A nanobody against a STAS domain-containing protein

The target is a STAS domain-containing protein from Planctomycetia.

Target sequence: MSRIVVYLEQQAQRADVVFRLHKVTQKSLEELRTSLATNAPVIELDLFNSDYDFNAGLLRKVMATLGELSIDSRIYELPEGETIDTCTFLDKCQISTEVLANILNEADAEFDRQQGE

Starting nanobody: QVQLVESGGGSVQAGGSLRLSCAASGSTSSIDAMAWFRQAPGKGREGVAVIFSNGLTLDAVKGRFTISQDNAKNTLYLQMNSLKPEDTAMYYCAASRTRRGLAFAYRPRFYDYWGQGTQVTVSS

Predicted complex (target, then binder):
């Protein structure tokens, strides 16, 4: 299962960014401010579980919001069994927003194929 | 167009080692990922190892098989150690031009180019 982790670049420590992310993630303003101040991830989730529709929707909303605000992000896709703390090759797991969109689109298509049975 | 040619297969006793090679030619600069798959009689095709253009590797046969690549020669390798009879299969080299991330790396349908395969037979 793919684990997705999203960090924002330091220039994202702005009140408008915090407010917009509060609206789309439902995380508190305090939690978001702390995450940005300490360079903690704003999203960390296992993509493929029983909550896939929620996970995919959240990722799409956050990425769209960051695009509208021109905020750079740092996105990791971790192999099954790895976390940020355990992965020794993290720099090679970084993906672009385009690759994340491709992952979500392929996952939607694969989920639909399996459901069409 | 990309052509892939595997070599290095053969028969070996359990516990032995083999090194598979896959020579890539043609429009190789656009390849995002290369992989080894295998298919045993009566079974589906399964992913063995993947290497991405940035050097990231995935290994499904943990601790025994190592995928590597020689960029200067456009050659993919699979070092297979501590071979077991259940490793007996046809081994295929595959390549993909599409950036799909890790989620689908072991799905055969996401690879655009395939070799003819090389047989590995491990006897007891």
């Amino acid at each position: 299962m793919s684990r997705i982790v999203v960090y924002l670049e330091q220039q994202a420590q702005r009140a408008d960014v915090v407010f917009r992310l509060h609206k789309v993630t439902q995380k508190s303003l305090e939690e978001l401010r702390t995450s940005l101040a300490t360079n903690a991830p704003v999203i960390e989730l296992d993509l493929f579980n029983s909550d896939y529709d929620f996970n995919a929707g959240l990722l799409r909303k956050v990425m769209a919001t960051l695009g509208e605000l021109s905020i750079d992000s740092r996105i990791y896709e971790l192999p099954e069994g790895e976390t940020i703390d355990t992965c020794t090759f993290l720099d090679k797991c970084q993906i672009s927003t385009e690759v994340l969109a491709n992952i979500l689109n392929e996952a939607d298509a694969e989920f639909d194929r399996q459901q069409g049975e | 167009q990309v052509q892939l040619v595997e070599s290095g297969g053969g028969s070996v006793q359990a516990g032995g080692s083999l090194r598979l090679s896959c020579a890539a030619s043609g429009s190789t600069s656009s390849i995002d990922a290369m992989a080894w798959f295998r298919q045993a009689p009566g079974k589906g095709r399964e992913g063995v190892a993947v290497i991405f253009s940035n050097g990231l590797t995935l290994d499904a046969v943990k601790g025994r098989f190592t995928i590597s690549q020689d960029n200067a020669k456009n050659t993919l390798y699979l070092q297979m150690n501590s071979l077991k009879p259940e490793d007996t299969a046809m081994y295929y080299c595959a390549a993909s031009r599409t950036r799909r991330g890790l989620a689908f790396a072991y799905r055969p349908r996401f690879y655009d180019y395939w070799g003819q395969g090389t047989q590995v037979t491990v006897s007891s």

Residues are numbered sequentially along each chain, not by an antibody convention. All structures and changes in binding described here come from computation, not from measurement.

The starting design binds through two loops. In CDR2, N54 hydrogen-bonds to the backbone of target K92, L56 rests against target F89 and K92, and L58 against target P79. In CDR3, R99 meets target V99, A103 meets target F48, and L102 lies on target E77 and P79, with its backbone hydrogen-bonded to E77. The rest of CDR3 faces a target helix: F104 covers its E106 and A107, F110 touches its E106, and R107 and R109 form salt bridges with its E110 and E106, respectively. Binder R109 also sits near the like charge of target R113.

Each round makes substitutions in the template, the best design so far, and is compared with it. The starting design is the first template.

1. R100F, in CDR3, leaves predicted binding about the same. The arginine only grazes target I103 and E106, and the phenylalanine finds no steady partner. Binder R109 loses its salt bridge to target E106 at no evident net cost. Position 100 appears peripheral, and the template stays.

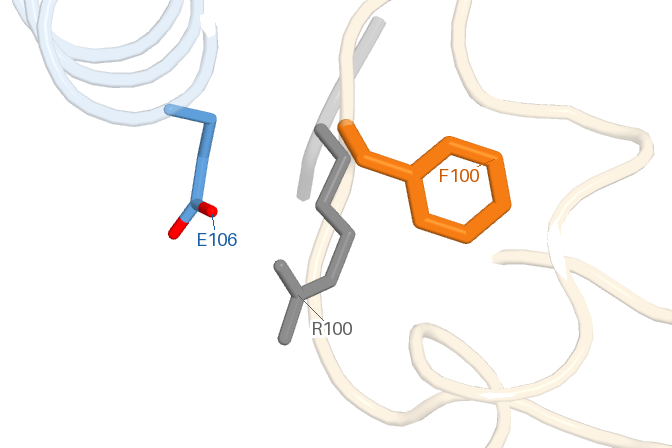
R100F near target E106, with the old side chain gray, the new one orange and target residues blue. The close-ups each come from a single predicted structure, whose polar contacts are dashed; the description keeps to bonds found in a majority of the models.

2. F104Y, in CDR3, scores about level with the template. Phenylalanine lies against target E106 and A107. Tyrosine lies against target I103 and E106 and hydrogen-bonds to the backbone of target I103 and A107. A hydroxyl must shed water to make such bonds, which may explain why they bring no clear gain. The substitution is not kept.

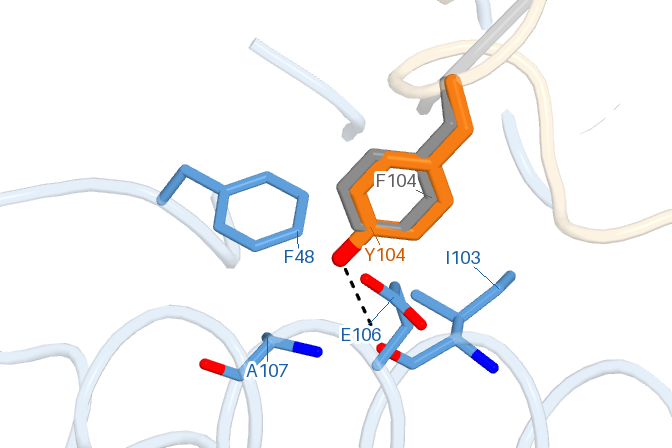
F104Y with target F48, I103, E106 and A107.

3. G55D and L56P in CDR2, with F110V in CDR3, rank far lower. The variant has no reliable placement on the target, so its contacts are unknown. In the template, G55 skims target K92, L56 covers target F89 and K92, and F110 touches target E106. Proline restricts the backbone and valine offers less surface than phenylalanine, but no single cause can be identified.

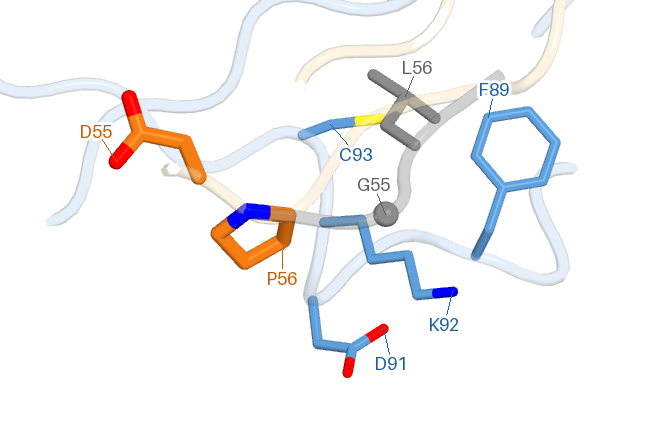
L56P and G55D laid onto the earlier design's pose, near target F89, D91, K92 and C93.

4. G101R, A103I and R107P, all in CDR3, are strongly disfavored by the calculation. No dependable binding geometry emerges. The substitutions add bulk where G101 brushes target E77 and I103 and where A103 meets target F48, and they remove the charge that pairs with target E110. Crowding, a lost salt bridge or a distorted loop could each contribute.

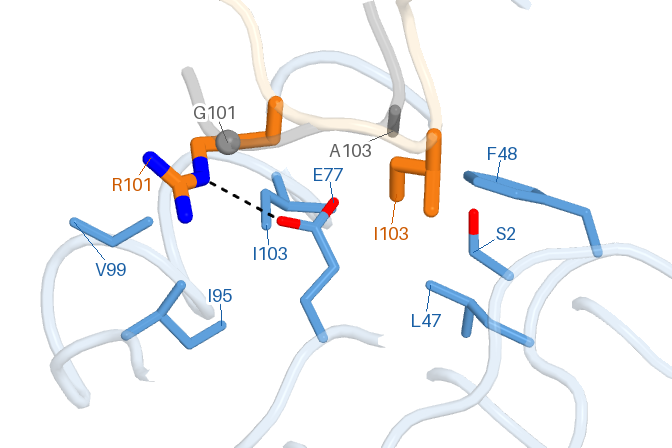
A103I and G101R among target S2, F48, E77, V99 and I103.

5. L102Y, F104W and R109K, in CDR3, score below the template. Y102 keeps the leucine's contacts and adds target L78. W104 gives up target E106 for F48 and E110 while keeping A107. K109 moves the salt bridge to target E110 and remains near target R113, and binder R100 settles against target E106. The larger rings reach more residues, yet the combination loses ground, so more contact need not mean a better fit.

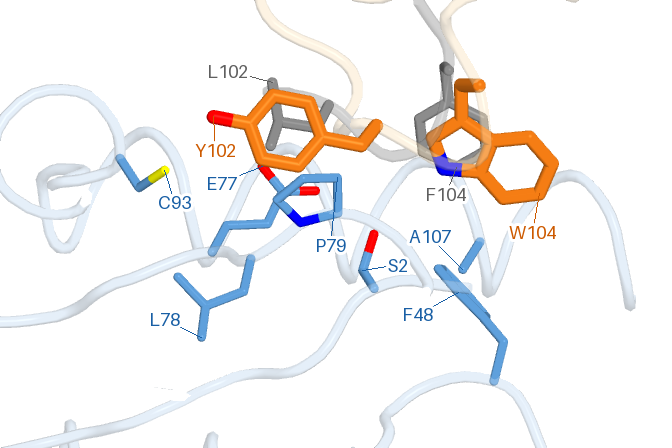
L102Y and F104W with target F48, E77, L78, P79 and A107.

6. N54W and G55Y in CDR2, with R100Y in CDR3, are predicted to destabilize the complex severely. The model cannot position this variant with confidence. Large rings replace the asparagine that bonds to the backbone of target K92 and the glycine beside it. Since position 100 accepts a ring in round 1, CDR2 is the likelier source of trouble, although this round cannot establish that.

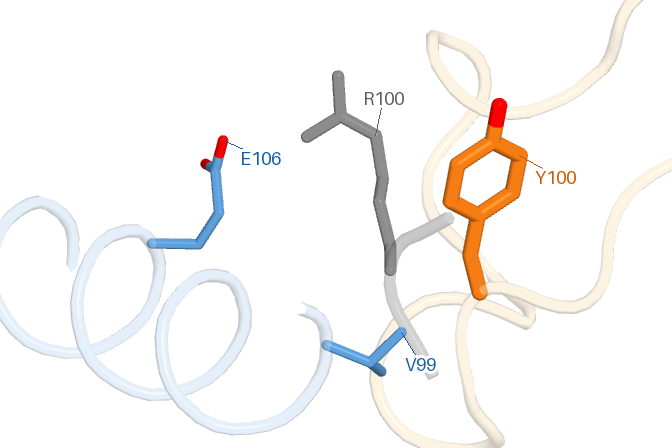
R100Y beside target V99 and E106.

7. With R109Y, in CDR3, predicted binding is essentially unchanged. The arginine is attracted to target E106 but lies near the positive target R113. Tyrosine removes both interactions and makes only a glancing contact with target R113. The lost attraction and the relieved repulsion may roughly cancel. The starting design remains the template.

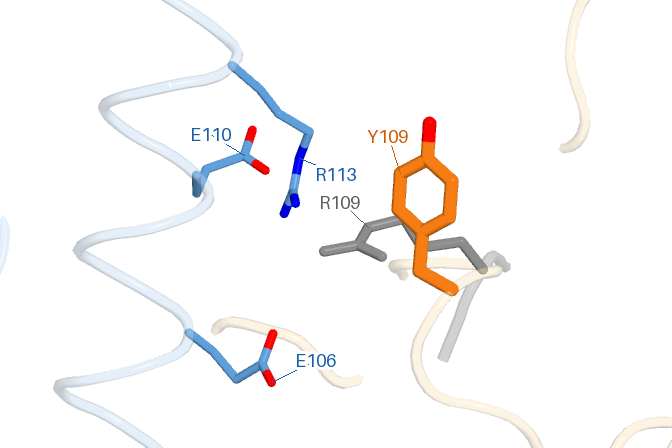
R109Y facing target E106, E110 and R113.

8. A103E, in CDR3, is predicted to stabilize the complex. Alanine touches only target F48. Glutamate keeps that contact, reaches target M1 and hydrogen-bonds to the backbone of target S2. Its methylene groups can lie against nonpolar neighbors while its carboxylate accepts a hydrogen bond, a plausible basis for the gain. Nearby, binder F104 gains contact with target E110, and binder R109 leaves target E106 and presses against target R113.

This design becomes the template. In it, binder R99, R100 and R109 form salt bridges with target E77, E106 and E110, respectively, and the backbone of binder G101 bonds to target E106.

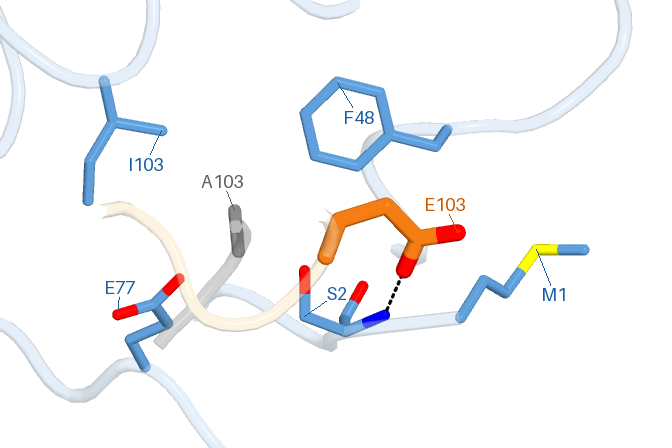
A103E with target M1, S2, F48, E77 and I103.

9. G55L in CDR2, with L102Y and F104Y in CDR3, scores far below the new template. L55 skims target K92 much as glycine does. Y102 adds contact with target L78 and a hydrogen bond to the backbone of target E77, while Y104 lacks the contact that F104 now makes with target F48. Binder R100 leans on target E106, and binder E103 loses its bond to the backbone of target S2. That loss may matter, but the contacts do not readily explain so large a drop.

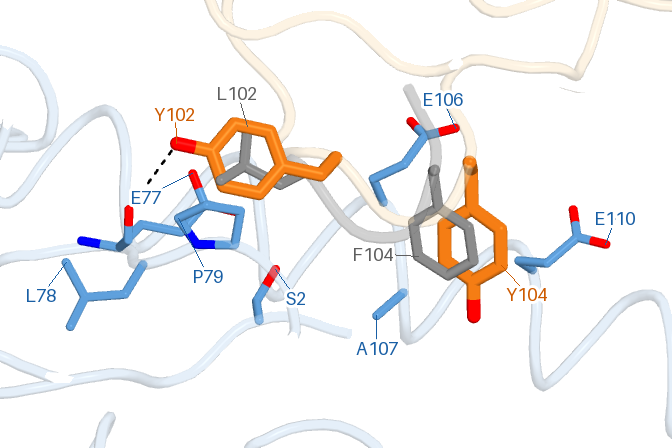
L102Y and F104Y with target S2, E77, L78, P79, E106, A107 and E110.

10. L56R in CDR2, with G101K and R109Y in CDR3, greatly reduces predicted binding. The placement is too uncertain to read contacts from. Arginine would bring a positive charge to where leucine lies against target F89 and K92, and lysine adds a long side chain where the binder backbone bonds to target E106. R109Y alone is neutral on the earlier template, so suspicion falls mainly on the other two.

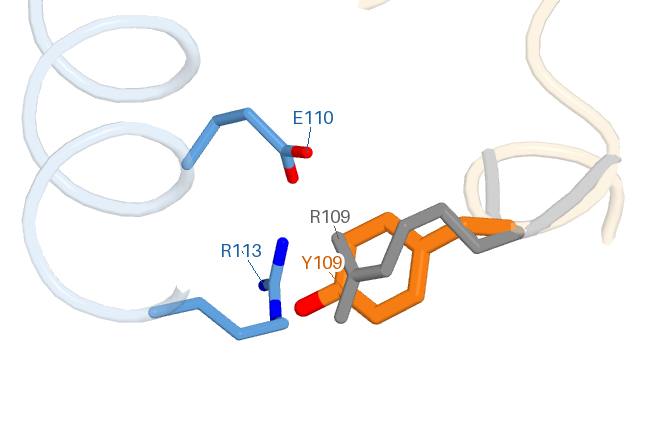
R109Y laid onto the earlier design's pose, near target E110 and R113.

11. L56V, in CDR2, ranks far lower. Leucine spans target F89 and K92, whereas the shorter valine reaches only K92. Binder R100 gains contact with target E106, which does not compensate. Both side chains are hydrophobic, so this single substitution suggests that the site depends on leucine's particular length and shape.

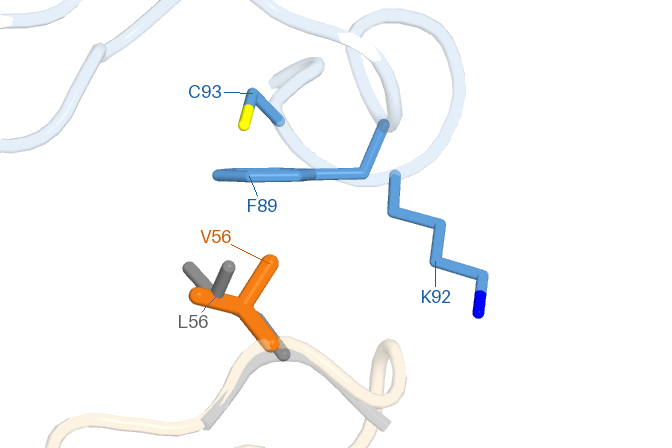
L56V beside target F89, K92 and C93.

12. The calculation disfavors N54D, in CDR2. Aspartate still touches target K92 but loses the hydrogen bond to its backbone, and binder R99 loses its salt bridge with target E77. An amide can donate a hydrogen bond to a backbone carbonyl and a carboxylate cannot, which may be why a similar shape and a nearby lysine are not enough.

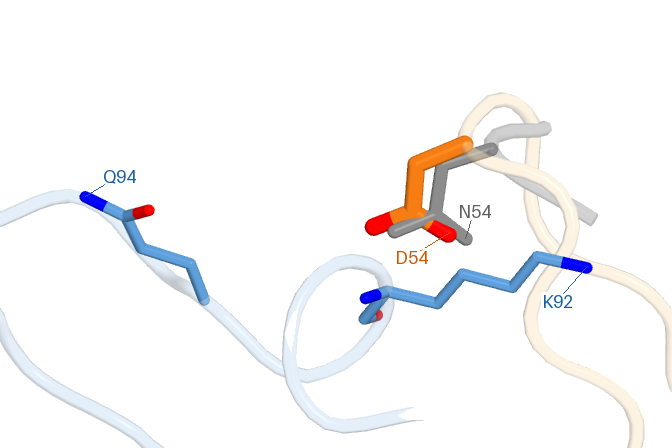
N54D next to target K92 and Q94.

13. G55Y in CDR2, with E103N and R109E in CDR3, ranks well below the template, by a large margin. Y55 makes only the faint contact with target K92 that glycine does. N103 preserves the glutamate's contacts and adds a hydrogen bond to target S2. E109 has no steady contact, giving up the salt bridge to target E110 and the contact with target R113. An acid may be unwelcome beside this glutamate-rich helix, or tyrosine may strain CDR2, but the round cannot separate these effects.

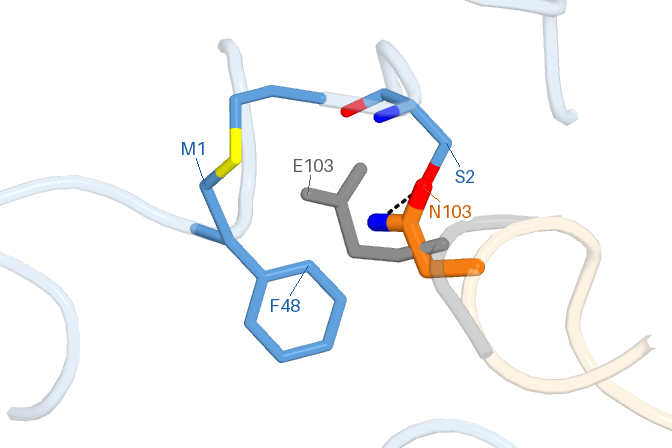
E103N with target M1, S2 and F48.

14. G101I, F104L and R109K, in CDR3, are predicted to destabilize the complex greatly. No trustworthy arrangement is found. Isoleucine puts a branched side chain where glycine's backbone bonds to target E106, and leucine replaces the ring spread over target F48, E106, A107 and E110. Lysine keeps the charge at 109. The first two look more disruptive chemically, though neither is tested alone.

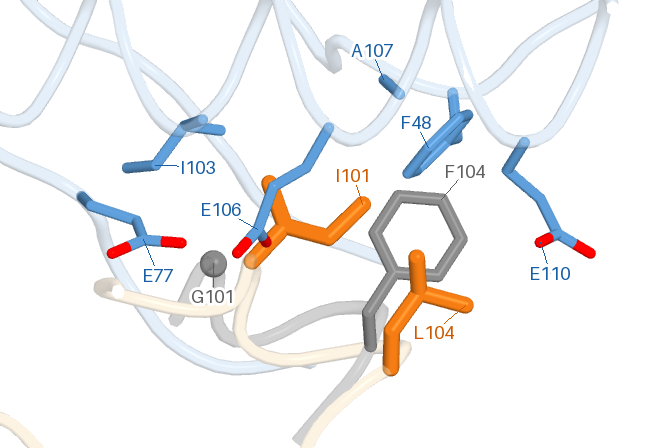
G101I and F104L among target F48, E77, I103, E106, A107 and E110.

15. L56F in CDR2, with R107N and R109E in CDR3, scores far below the template. The model leaves the binding mode unresolved. Both arginines that pair with target E110 are gone, and one is replaced by a like charge to that glutamate. A rigid ring may also fit poorly in leucine's place between target F89 and K92.

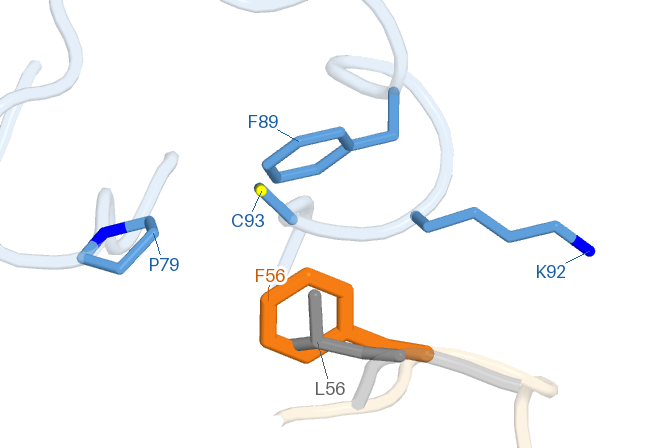
L56F with target P79, F89, K92 and C93.

16. Predicted binding is reduced by N54K and L56E in CDR2, with F110I in CDR3. K54 touches target K92 without the backbone hydrogen bond, E56 trades target F89 for C93, and I110 only brushes target E106, where phenylalanine covers E106 and E110. Binder L58 also leaves target P79. In CDR3, R99 gains target I95, and R109 takes over the salt bridge to target E106 from R100, which now simply rests against it. The drop is smaller than with L56V, so losing target F89 does not by itself set the penalty.

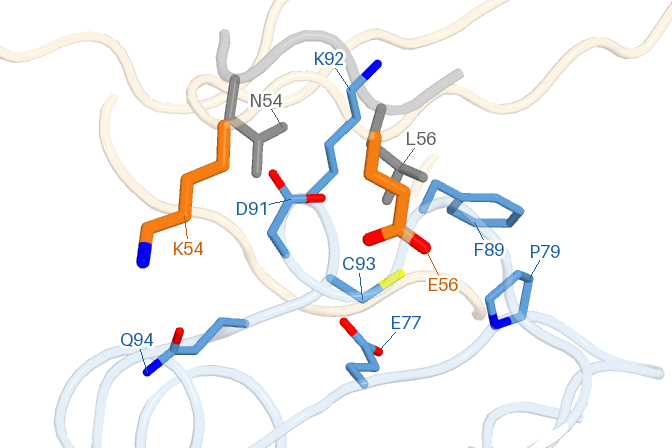
L56E and N54K with target P79, F89, D91, K92, C93 and Q94.

17. G101N, F104H and R109H, in CDR3, are heavily disfavored by the calculation. The variant has no convincing modelled fit. Histidine is smaller and more polar than the phenylalanine at 104, and being mostly uncharged, it is a poor replacement for the arginine paired with target E110. As in rounds 4, 10 and 14, replacing G101 accompanies an uncertain placement, suggesting that the loop needs glycine's small size or flexibility.

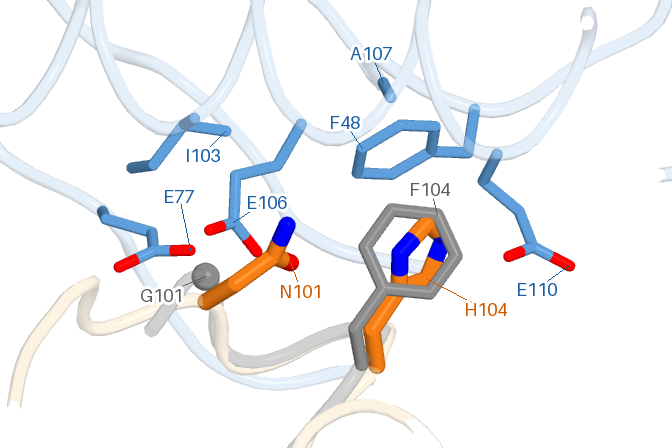
F104H and G101N among target F48, E77, I103, E106, A107 and E110.

18. D32E in CDR1, with R100F and F104Y in CDR3, improves predicted binding. Neither acid at 32 has a steady target contact. F100 gives up the salt bridge to target E106 and lightly touches target N102, I103 and E106. Y104 covers the same residues as phenylalanine: target F48, E106, A107 and E110. The backbone of binder R99 gains a hydrogen bond to target N102, while binder E103 loses contact with target M1. The contacts do not clearly explain the gain, and R100F and F104Y are each neutral on the starting design, so no one substitution earns the credit. All three are kept.

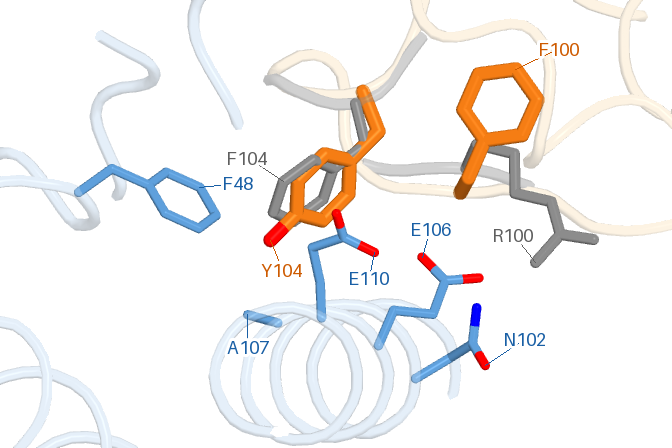
F104Y and R100F with target F48, N102, E106, A107 and E110.

The best design overall comes from round 18 and carries D32E, R100F, A103E and F104Y. It ranks far above the starting design, and its interface is predicted with confidence.

Final nanobody: QVQLVESGGGSVQAGGSLRLSCAASGSTSSIEAMAWFRQAPGKGREGVAVIFSNGLTLDAVKGRFTISQDNAKNTLYLQMNSLKPEDTAMYYCAASRTRFGLEYAYRPRFYDYWGQGTQVTVSS

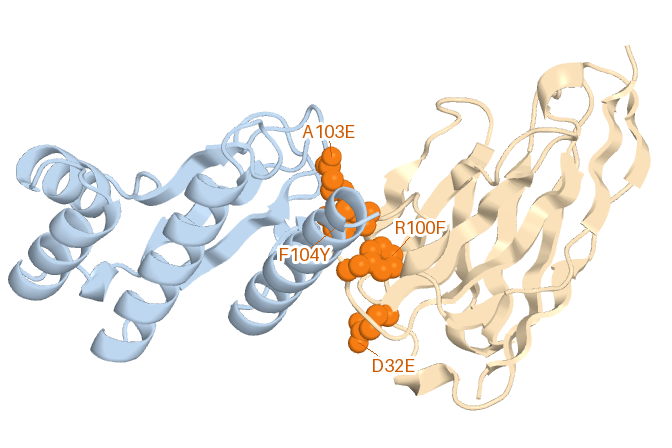
The whole final complex, with the target pale blue, the binder pale orange and the side chains that differ from the start shown as orange spheres.

In CDR2, the predictions favor asparagine at 54 to hydrogen-bond with the backbone of target K92, and leucine at 56 to span target F89 and K92. Single substitutions support both preferences. Binder L58, which is never varied, supplies a nonpolar contact with target P79.

In CDR3, they favor glutamate over alanine at 103, where it lies against target F48 and hydrogen-bonds to target S2. Beside it they favor leucine at 102 over target E77 and P79, and phenylalanine or tyrosine at 104 against the target helix, with F110 also resting on that helix. Arginines at 99 and 107 complement target E77 and E110. Positions 100 and 109 are more forgiving, each accepting an aromatic side chain in place of arginine.

The calculation disfavors valine at 56 and aspartate at 54. It also disfavors every design that replaces G55, G101 or R107, puts tyrosine at 102 or places an acid at 109, although these appear only in combinations and so are cautions rather than isolated effects.